The starting design is a 119-residue nanobody (VHH) that sits against the β-strands of a DUF3887 domain-containing protein from Synechococcus elongatus. All structures and binding outcomes here are predictions, with no experiment behind them.

Target sequence: MQTNTGQFRLRLLFNQQEQVVGYDLPDFVEPPEAVARNFVQALPKNQSLKARALLSPLLKTELFPQQVEQRWTTLQQRTGPFQQIVNVRNAGTEAGITLLLVEVRFRNADDSLFISLDGDNRITNVDFPENPRPN

Starting nanobody: QVQLVESGGGLVQAGGSLRLSCGASGTDSKIWFRGWYRQASGKQRELVASIVGPSVLIYADSVKGRFTISRDNAKNTVYLQMNSLKPEDTAVYYCKATVIEDEEPYDYWGQGTQVTVSS

In silico complex, binder last:
Amino acid sequence: MQTNTGQFRLRLLFNQQEQVVGYDLPDFVEPPEAVARNFVQALPKNQSLKARALLSPLLKTELFPQQVEQRWTTLQQRTGPFQQIVNVRNAGTEAGITLLLVEVRFRNADDSLFISLDGDNRITNVDFPENPRPN
Amino acid sequence: QVQLVESGGGLVQAGGSLRLSCGASGTDSKIWFRGWYRQASGKQRELVASIVGPSVLIYADSVKGRFTISRDNAKNTVYLQMNSLKPEDTAVYYCKATVIEDEEPYDYWGQGTQVTVSS
Repeated sequence: MQTNTGQFRLRLLFNQQEQVVGYDLPDFVEPPEAVARNFVQALPKNQSLKARALLSPLLKTELFPQQVEQRWTTLQQRTGPFQQIVNVRNAGTEAGITLLLVEVRFRNADDSLFISLDGDNRITNVDFPENPRPN
Repeated sequence: QVQLVESGGGLVQAGGSLRLSCGASGTDSKIWFRGWYRQASGKQRELVASIVGPSVLIYADSVKGRFTISRDNAKNTVYLQMNSLKPEDTAVYYCKATVIEDEEPYDYWGQGTQVTVSS
């Protein structure tokens, strides 16, 4: 464990006789900022499955294959290509949901994606900019 | 300046229904959170129901199946439909909104509306 930005969690799977029958891989509880950054970083690398893996189970059932890629591509038709993540900021938690603001620089616009995380640090909503402001 | 105006409270018999409304004015900014809290006499304020972002609905366990939160974005209004009301639902109900202005979250509260459920 490094500092207070992450923690490890190991989960063991038991049968009805309390015998270990499996385990989750060692899991590091990432800070909300890292989850949001990892999601957005996966988009320009065309790692749609990696990005989708960060979604809550409910959000996965609402997104069909390729919808993440399509929303990202559609956004860039207005903003130009991705250049860099400028900042990731935790804007607070309400009702157990945490809002992350991911500020992104594109060739023709600067804009923020709003990413909401549930209590398990899974993404429950991604709000792609619909009306970006040209720079 | 953002202002929240609640309406729809009142006195109702147990088993009855009420619909609360909360209209928001004074902003074109993204509203990330809209919700209802309540405070019974002598108790701490508690979350009742909320909409987080465009579609995440959160309910307190004590109201699930009886209360429904909804919104009308054209009117910038959020509603709380309260069915099968119980005396334990008696409280002042407050609307809350969190608005993102210039990438900073700001919280706004309504003045509250009394709901009284008689047995």

Residues are numbered sequentially along each chain, not by an antibody scheme. In the binder's CDR1, W32 lies against target E94, I97, T98 and L99 and hydrogen-bonds to S116, while K30 touches target F114 and pairs with D127. CDR2 covers target A95, I97 and N125, and CDR3 reaches R89, A91, L99 and F114. The target's E94 meets binder F33, Y37 and K96.

## Variant 1: V56N and P105W

Combining V56N in CDR2 with P105W in CDR3 is predicted to impair binding. The valine only grazes target I97 and T124, and the proline rests on target A91. The variant cannot be placed reliably, so its contacts are unknown. A bulky indole may fit poorly where the compact proline sits, but the two substitutions cannot be judged separately.

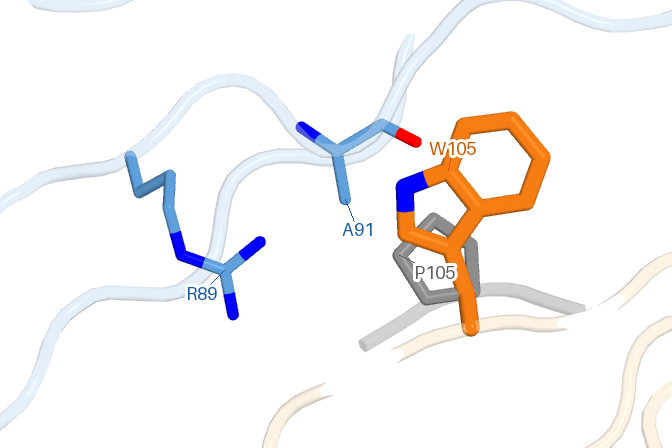
P105W is overlaid on the earlier pose, with the old side chain gray, the new one orange, and target R89 and A91 blue. In every panel, a dashed line is a polar contact in that particular model; the text counts only contacts that most of the models share.

## Variant 2: K96E

K96E, at the base of CDR3, is predicted to destabilize the complex. The lysine lies against target E94 and forms a salt bridge with it. No dependable structure emerges for the variant, but reversing the charge would presumably replace that attraction with repulsion.

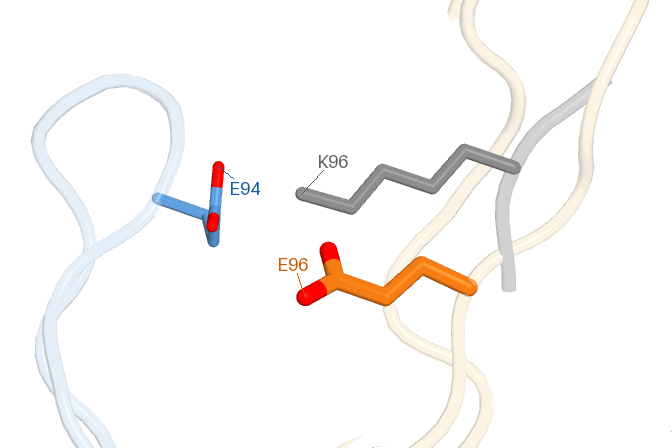
K96E is shown beside target E94.

## Variant 3: K96Y

A different substitution at the same position, K96Y, is predicted to impair binding. Again the binding geometry is uncertain. Tyrosine is neutral and would not repel target E94, which suggests that losing the salt bridge is itself costly, though the ring's bulk may also matter.

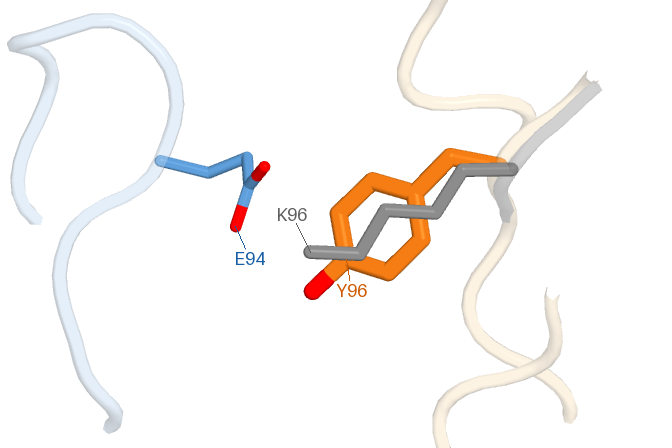
K96Y is overlaid on the earlier pose near target E94.

## Variant 4: S50A and I100Y

S50A in CDR2 and I100Y in CDR3 are together predicted to destabilize the complex. S50 makes only glancing contact with target A95, whereas I100 sits on the hydrophobic pair L99 and F114. A longer ring with a polar tip may suit that target patch less well, but with two changes and no trustworthy pose, the cause remains open.

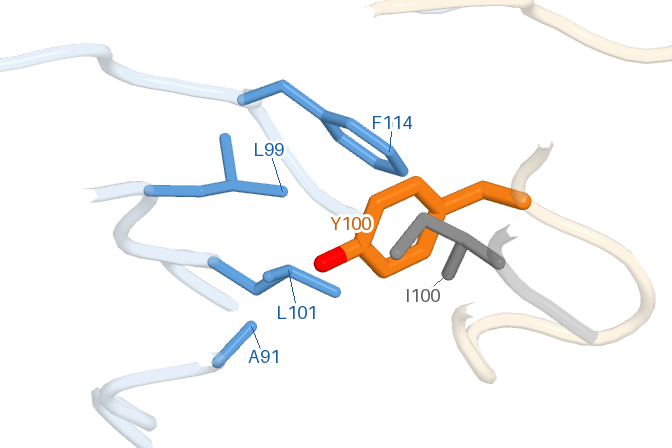
I100Y is shown with target A91, L99, L101 and F114.

## Variant 5: F33Y and P105Y

Two new tyrosines, F33Y in CDR1 and P105Y in CDR3, are predicted to impair binding. The original residues contact target E94 and A91, respectively, and the model does not settle where their replacements lie. As in variant 1, a large ring replaces the proline alongside a second substitution, so crowding at position 105 is plausible but unproven.

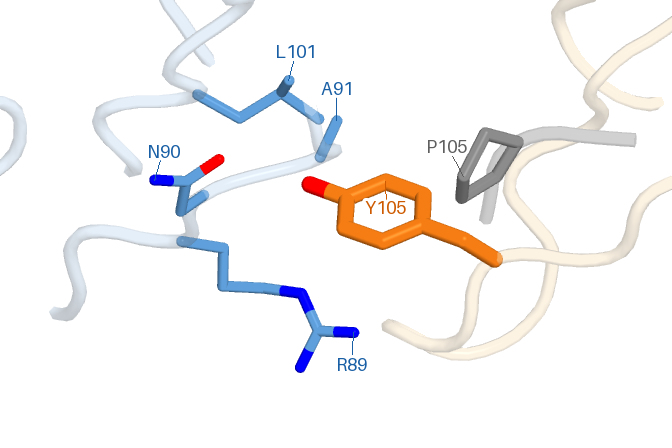
P105Y is shown with target R89, N90, A91 and L101.

## Variant 6: E103Y

The CDR3 substitution E103Y is predicted to improve binding. The binder's glutamate makes a backbone hydrogen bond to target R89 and a hydrogen bond to S112, but it lies near a target glutamate that happens also to be numbered E103. Tyrosine keeps the backbone bond, hydrogen-bonds to target D111, and lies against S112, F114 and R133.

The gain probably combines relief of charge repulsion with a broader contact surface. E103Y is carried forward.

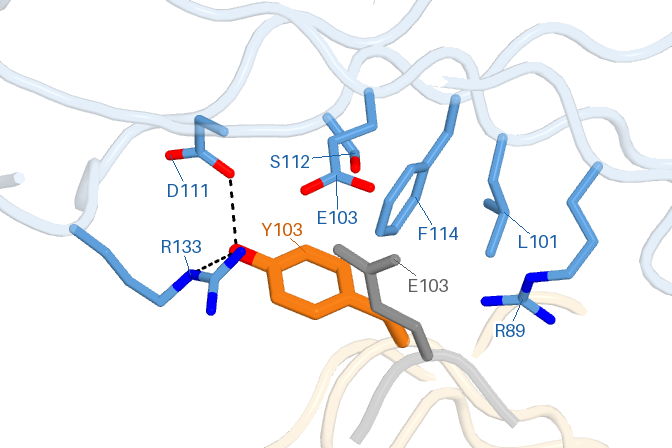
Binder E103Y is shown among target R89, E103, D111, S112, F114 and R133.

## Variant 7: S55F

Adding S55F in CDR2 is predicted to stabilize the complex. The serine has no consistent partner, while phenylalanine reaches L59 and E62 in a helical part of the target. Extending the interface beyond the strands appears to outweigh the loss of contact between binder W32 and target T98. The best design so far now carries E103Y and S55F.

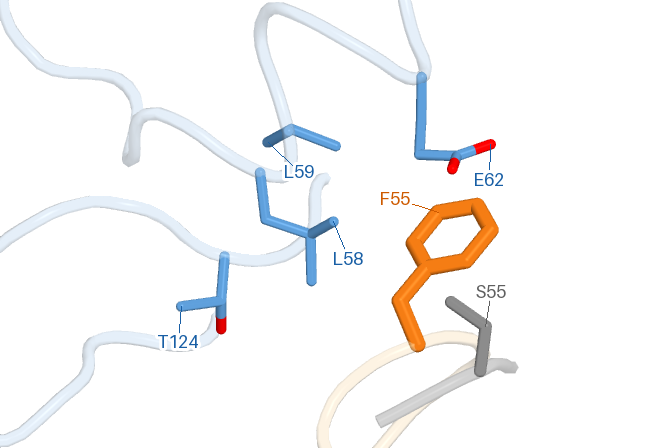
S55F is shown with target L58, L59, E62 and T124.

## Variant 8: S50K

S50K, also in CDR2, is predicted to impair binding severely. The small serine just brushes target A95, and the lysine variant has no reliable placement. Although the acidic target E94 is nearby, there may be too little room here for a long, charged side chain.

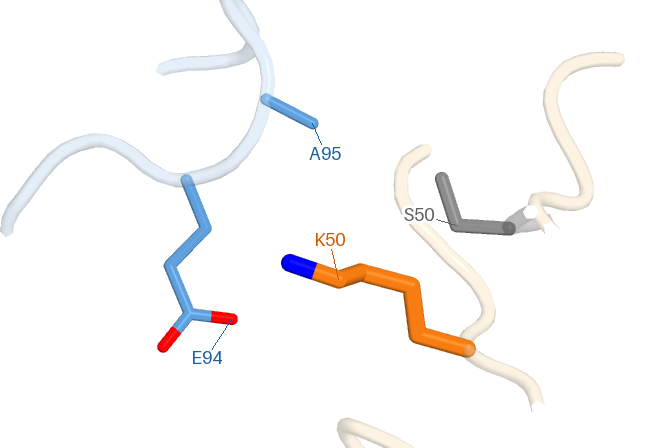
S50K is shown near target E94 and A95.

## Variant 9: F33N and P105R

Pairing F33N with P105R is predicted to destabilize the complex. N33 still touches target E94, and R105 exchanges the proline's packing for a hydrogen bond to the backbone of target A91 and a salt bridge with E94. Binder W32 regains target T98, while Y103 gains a hydrogen bond to target R133 but leaves F114.

The new polar interactions may not repay the loss of an aromatic ring and a rigid proline, since polar groups must give up bound water to pair.

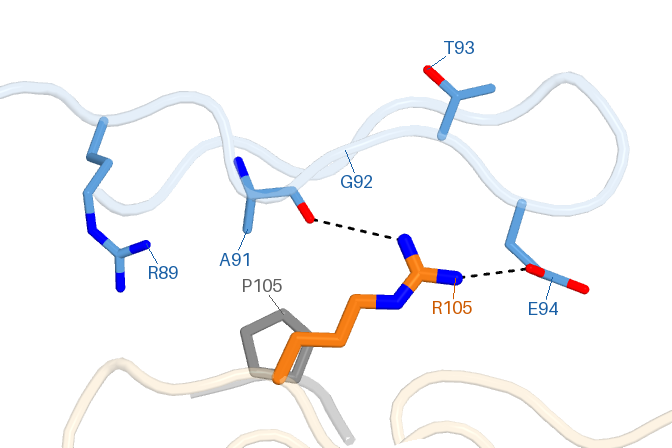
P105R is shown with target R89, A91, G92, T93 and E94.

## Variant 10: F33L and Y103Q

Together, F33L and Y103Q are predicted to impair binding. Leucine loses the contact that F33 makes with target E94. Glutamine keeps the backbone bond to target R89 but none of the tyrosine's contacts with D111, S112, F114 and R133.

The nanobody also shifts. Its R34 pairs with target E94 and V52 bonds to N125, but K30 loses its salt bridge and W32 moves from target E94 and I97 to F114. One or both of the replaced rings probably help hold the original orientation.

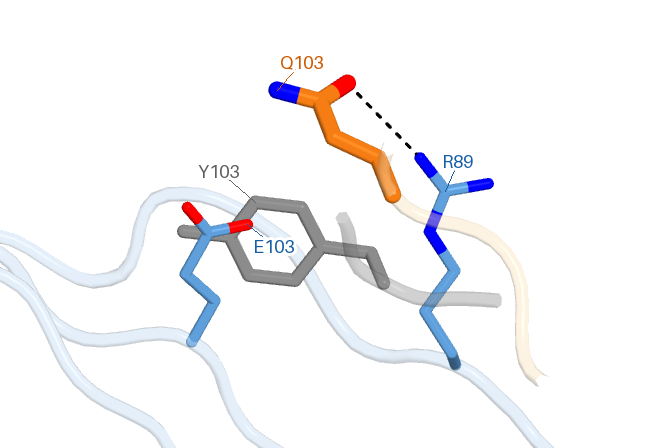
Y103Q is shown near target R89 and E103, with the earlier binder overlaid on the new pose.

## Variant 11: F33R

On its own, F33R is predicted to destabilize the complex greatly. The phenylalanine lies against target E94, and although arginine could in principle pair with that residue, no credible bound arrangement results. Because E94 already has binder K96 as a partner, position 33 may serve better as a nonpolar wall than as another positive charge.

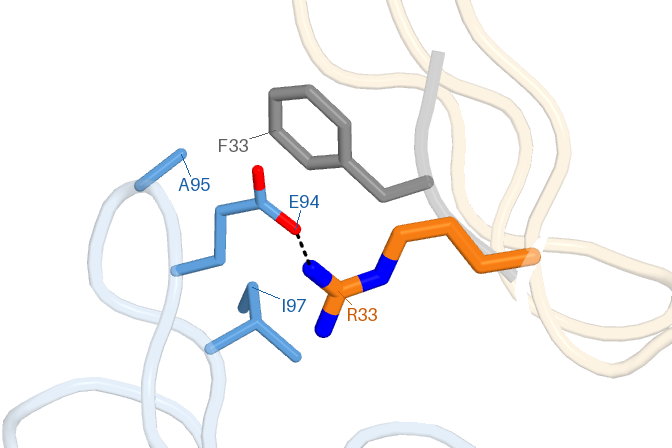
F33R is shown with target E94, A95 and I97.

## Variant 12: V56T and E104D

Two conservative substitutions, V56T in CDR2 and E104D in CDR3, are predicted to impair binding. In the best design so far, V56 contacts target I97 and T124, and threonine keeps only I97. The shorter aspartate preserves the salt bridge with target R89.

Elsewhere, binder F55 loses target E62, while W32 gains target T98 and D102 pairs with target R133. These mixed changes do not clearly explain the outcome.

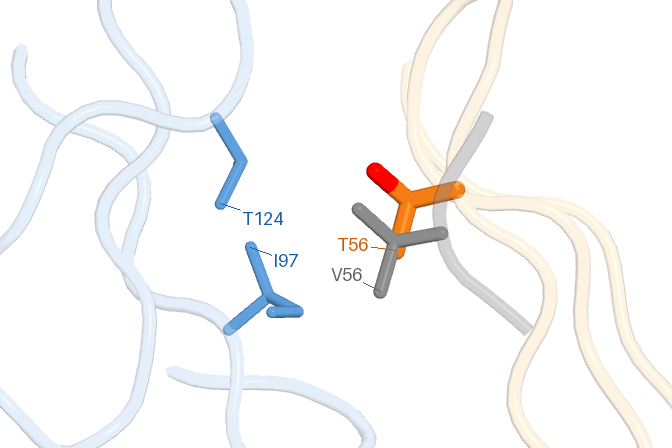
V56T is shown beside target I97 and T124.

## Variant 13: K96Y

K96Y, now in a design carrying F55 and Y103, is predicted to impair binding sharply. Tyrosine still touches target E94 but cannot form the salt bridge, and the nanobody changes position. Binder W32 leaves target E94 and I97, and K30 loses its packing against target D127. New contacts, including binder I100 with target L101, apparently do not compensate. The lysine's charge pair seems to anchor the wider interface.

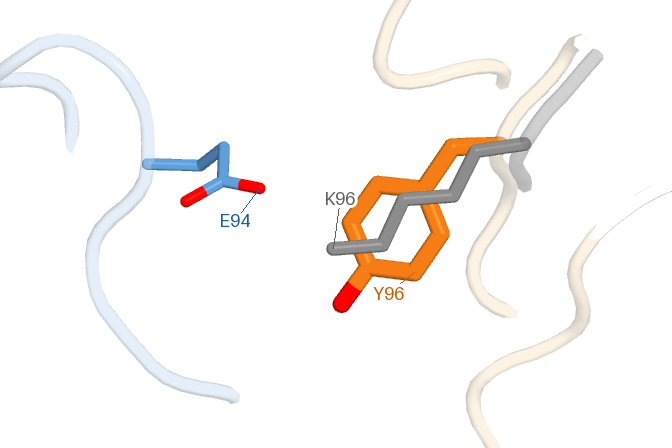
K96Y is shown beside target E94, with the earlier binder overlaid on the new pose.

## Variant 14: T98I

In CDR3, T98I is predicted to stabilize the complex. The binder's threonine makes no lasting contact, whereas isoleucine settles against target E94. Binder D107 is also no longer close to that like-charged glutamate. The benefit may come from nonpolar packing, which the methylene groups of a glutamate can accept, and perhaps from reduced repulsion. T98I joins S55F and E103Y in the best design so far.

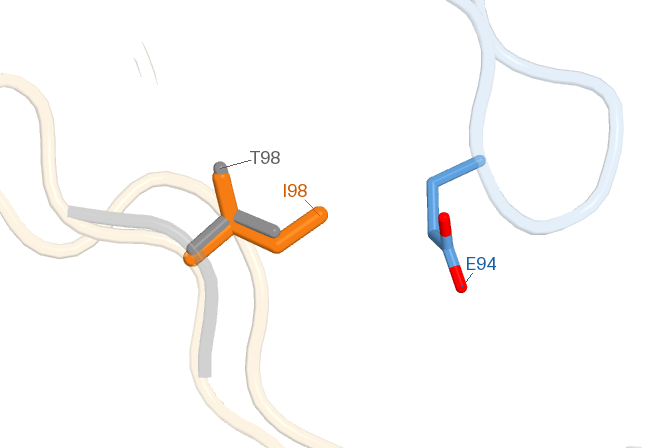
Binder T98I is shown next to target E94.

## Variant 15: Y103F

Removing a hydroxyl group through Y103F is predicted to impair binding. Phenylalanine retains the backbone bond to target R89 and the packing against S112 and R133, but loses the hydrogen bond to D111 and contact with D111 and F114. The hydroxyl therefore seems to contribute both a bond and a means of positioning the ring.

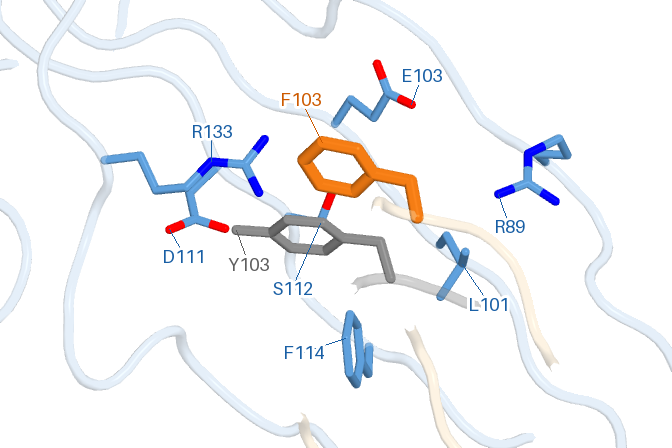
Y103F is shown among target R89, D111, S112, F114 and R133.

## Variant 16: W32Y

The CDR1 substitution W32Y is predicted to destabilize the complex markedly. Tyrosine preserves the hydrogen bond to target S116 and contact with L99, but does not reach E94 and I97 as tryptophan does. Binder F33 gains target A95, yet V56 loses target I97 and D107 again approaches E94. The breadth of the indole appears to matter beyond its hydrogen bond.

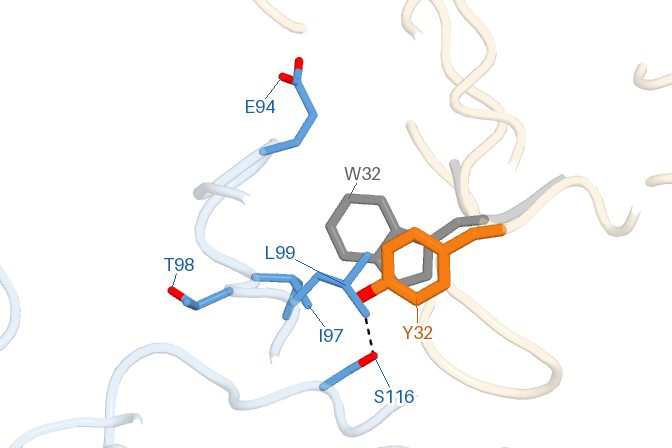
W32Y is shown with target E94, I97, T98, L99 and S116.

## Variant 17: P105A

P105A alone is predicted to impair binding. Where proline rests on target A91, alanine only skims A91 and L99, and binder F55 loses contact with target L59. Since alanine is unlikely to cause crowding, proline probably offers something of its own, either close packing or a restrained CDR3 backbone.

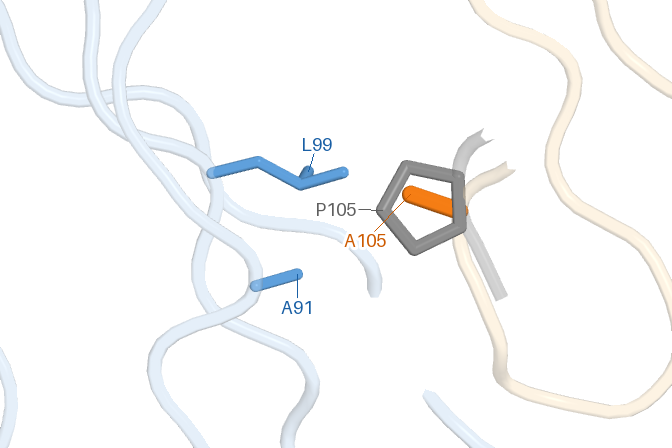
P105A is shown near target A91 and L99.

## Variant 18: V56G and L57T

The adjacent CDR2 substitutions V56G and L57T are predicted to improve binding. Glycine gives up the valine's packing against target I97 and T124, keeping only a faint contact with T124. Neither residue at position 57 engages the target consistently.

Elsewhere, binder K30, F33 and F55 gain contacts with target F114, A95 and L58, respectively, while W32, P54 and I58 lose those with target E94, N125 and A95. This exchange offers no clear explanation. Glycine may let the loop relax, but neither substitution is tested alone. Both are kept.

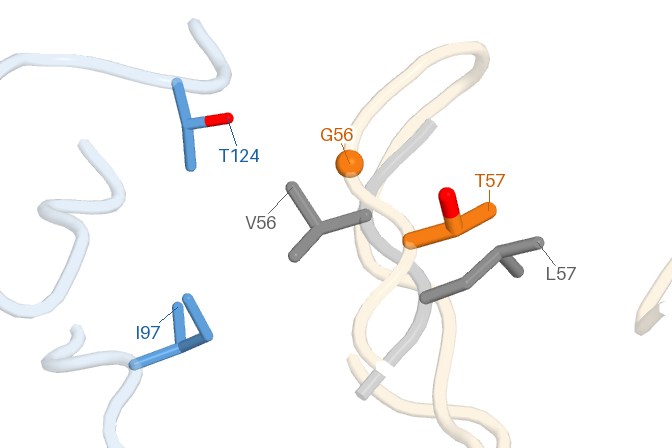
V56G and L57T are shown with target I97 and T124.

## The resulting design and what the target favors

The best design overall carries S55F, V56G, L57T, T98I and E103Y. Together they are predicted to improve binding greatly over the starting nanobody, and the interface is modelled with confidence.

Final nanobody: QVQLVESGGGLVQAGGSLRLSCGASGTDSKIWFRGWYRQASGKQRELVASIVGPFGTIYADSVKGRFTISRDNAKNTVYLQMNSLKPEDTAVYYCKAIVIEDYEPYDYWGQGTQVTVSS

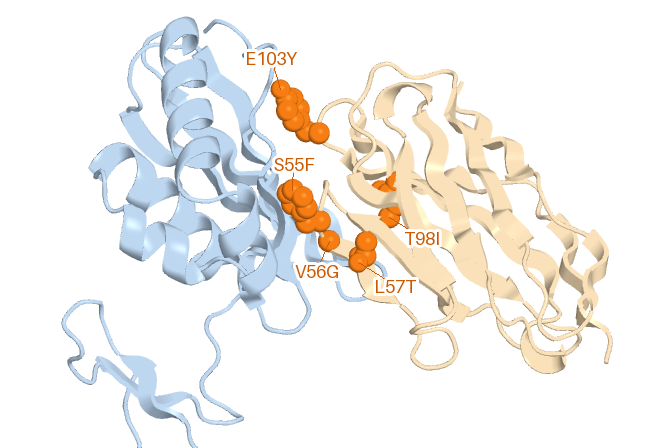
The whole final complex is shown with the target pale blue, the binder pale orange, and side chains that differ from the start as orange spheres.

The predictions favor a binder that surrounds target E94 with complementary groups: a lysine at 96 for the salt bridge, a hydrogen bond from framework Y37, and nonpolar packing from F33 and I98. The target's hydrophobic strand residues I97, L99 and F114 are best served by a broad tryptophan at 32, accompanied by aliphatic V52, I58 and I100.

Around this center, the models favor a tyrosine at 103 that both packs and bonds to target D111, a phenylalanine at 55 that reaches the helical region, and a proline at 105. Glycine at 56 and threonine at 57 are supported only as a pair. Binder K30, D102 and E104 supply salt bridges to target D127, R133 and R89, though none is tested in isolation.

The predictions argue against removing the positive charge at 96, placing an acid at 103, shrinking the ring at 32, or introducing long basic side chains at 33 or 50. Their clearest gains come from adding packing where a side chain makes no contact or faces a like charge, while leaving the established anchors in place.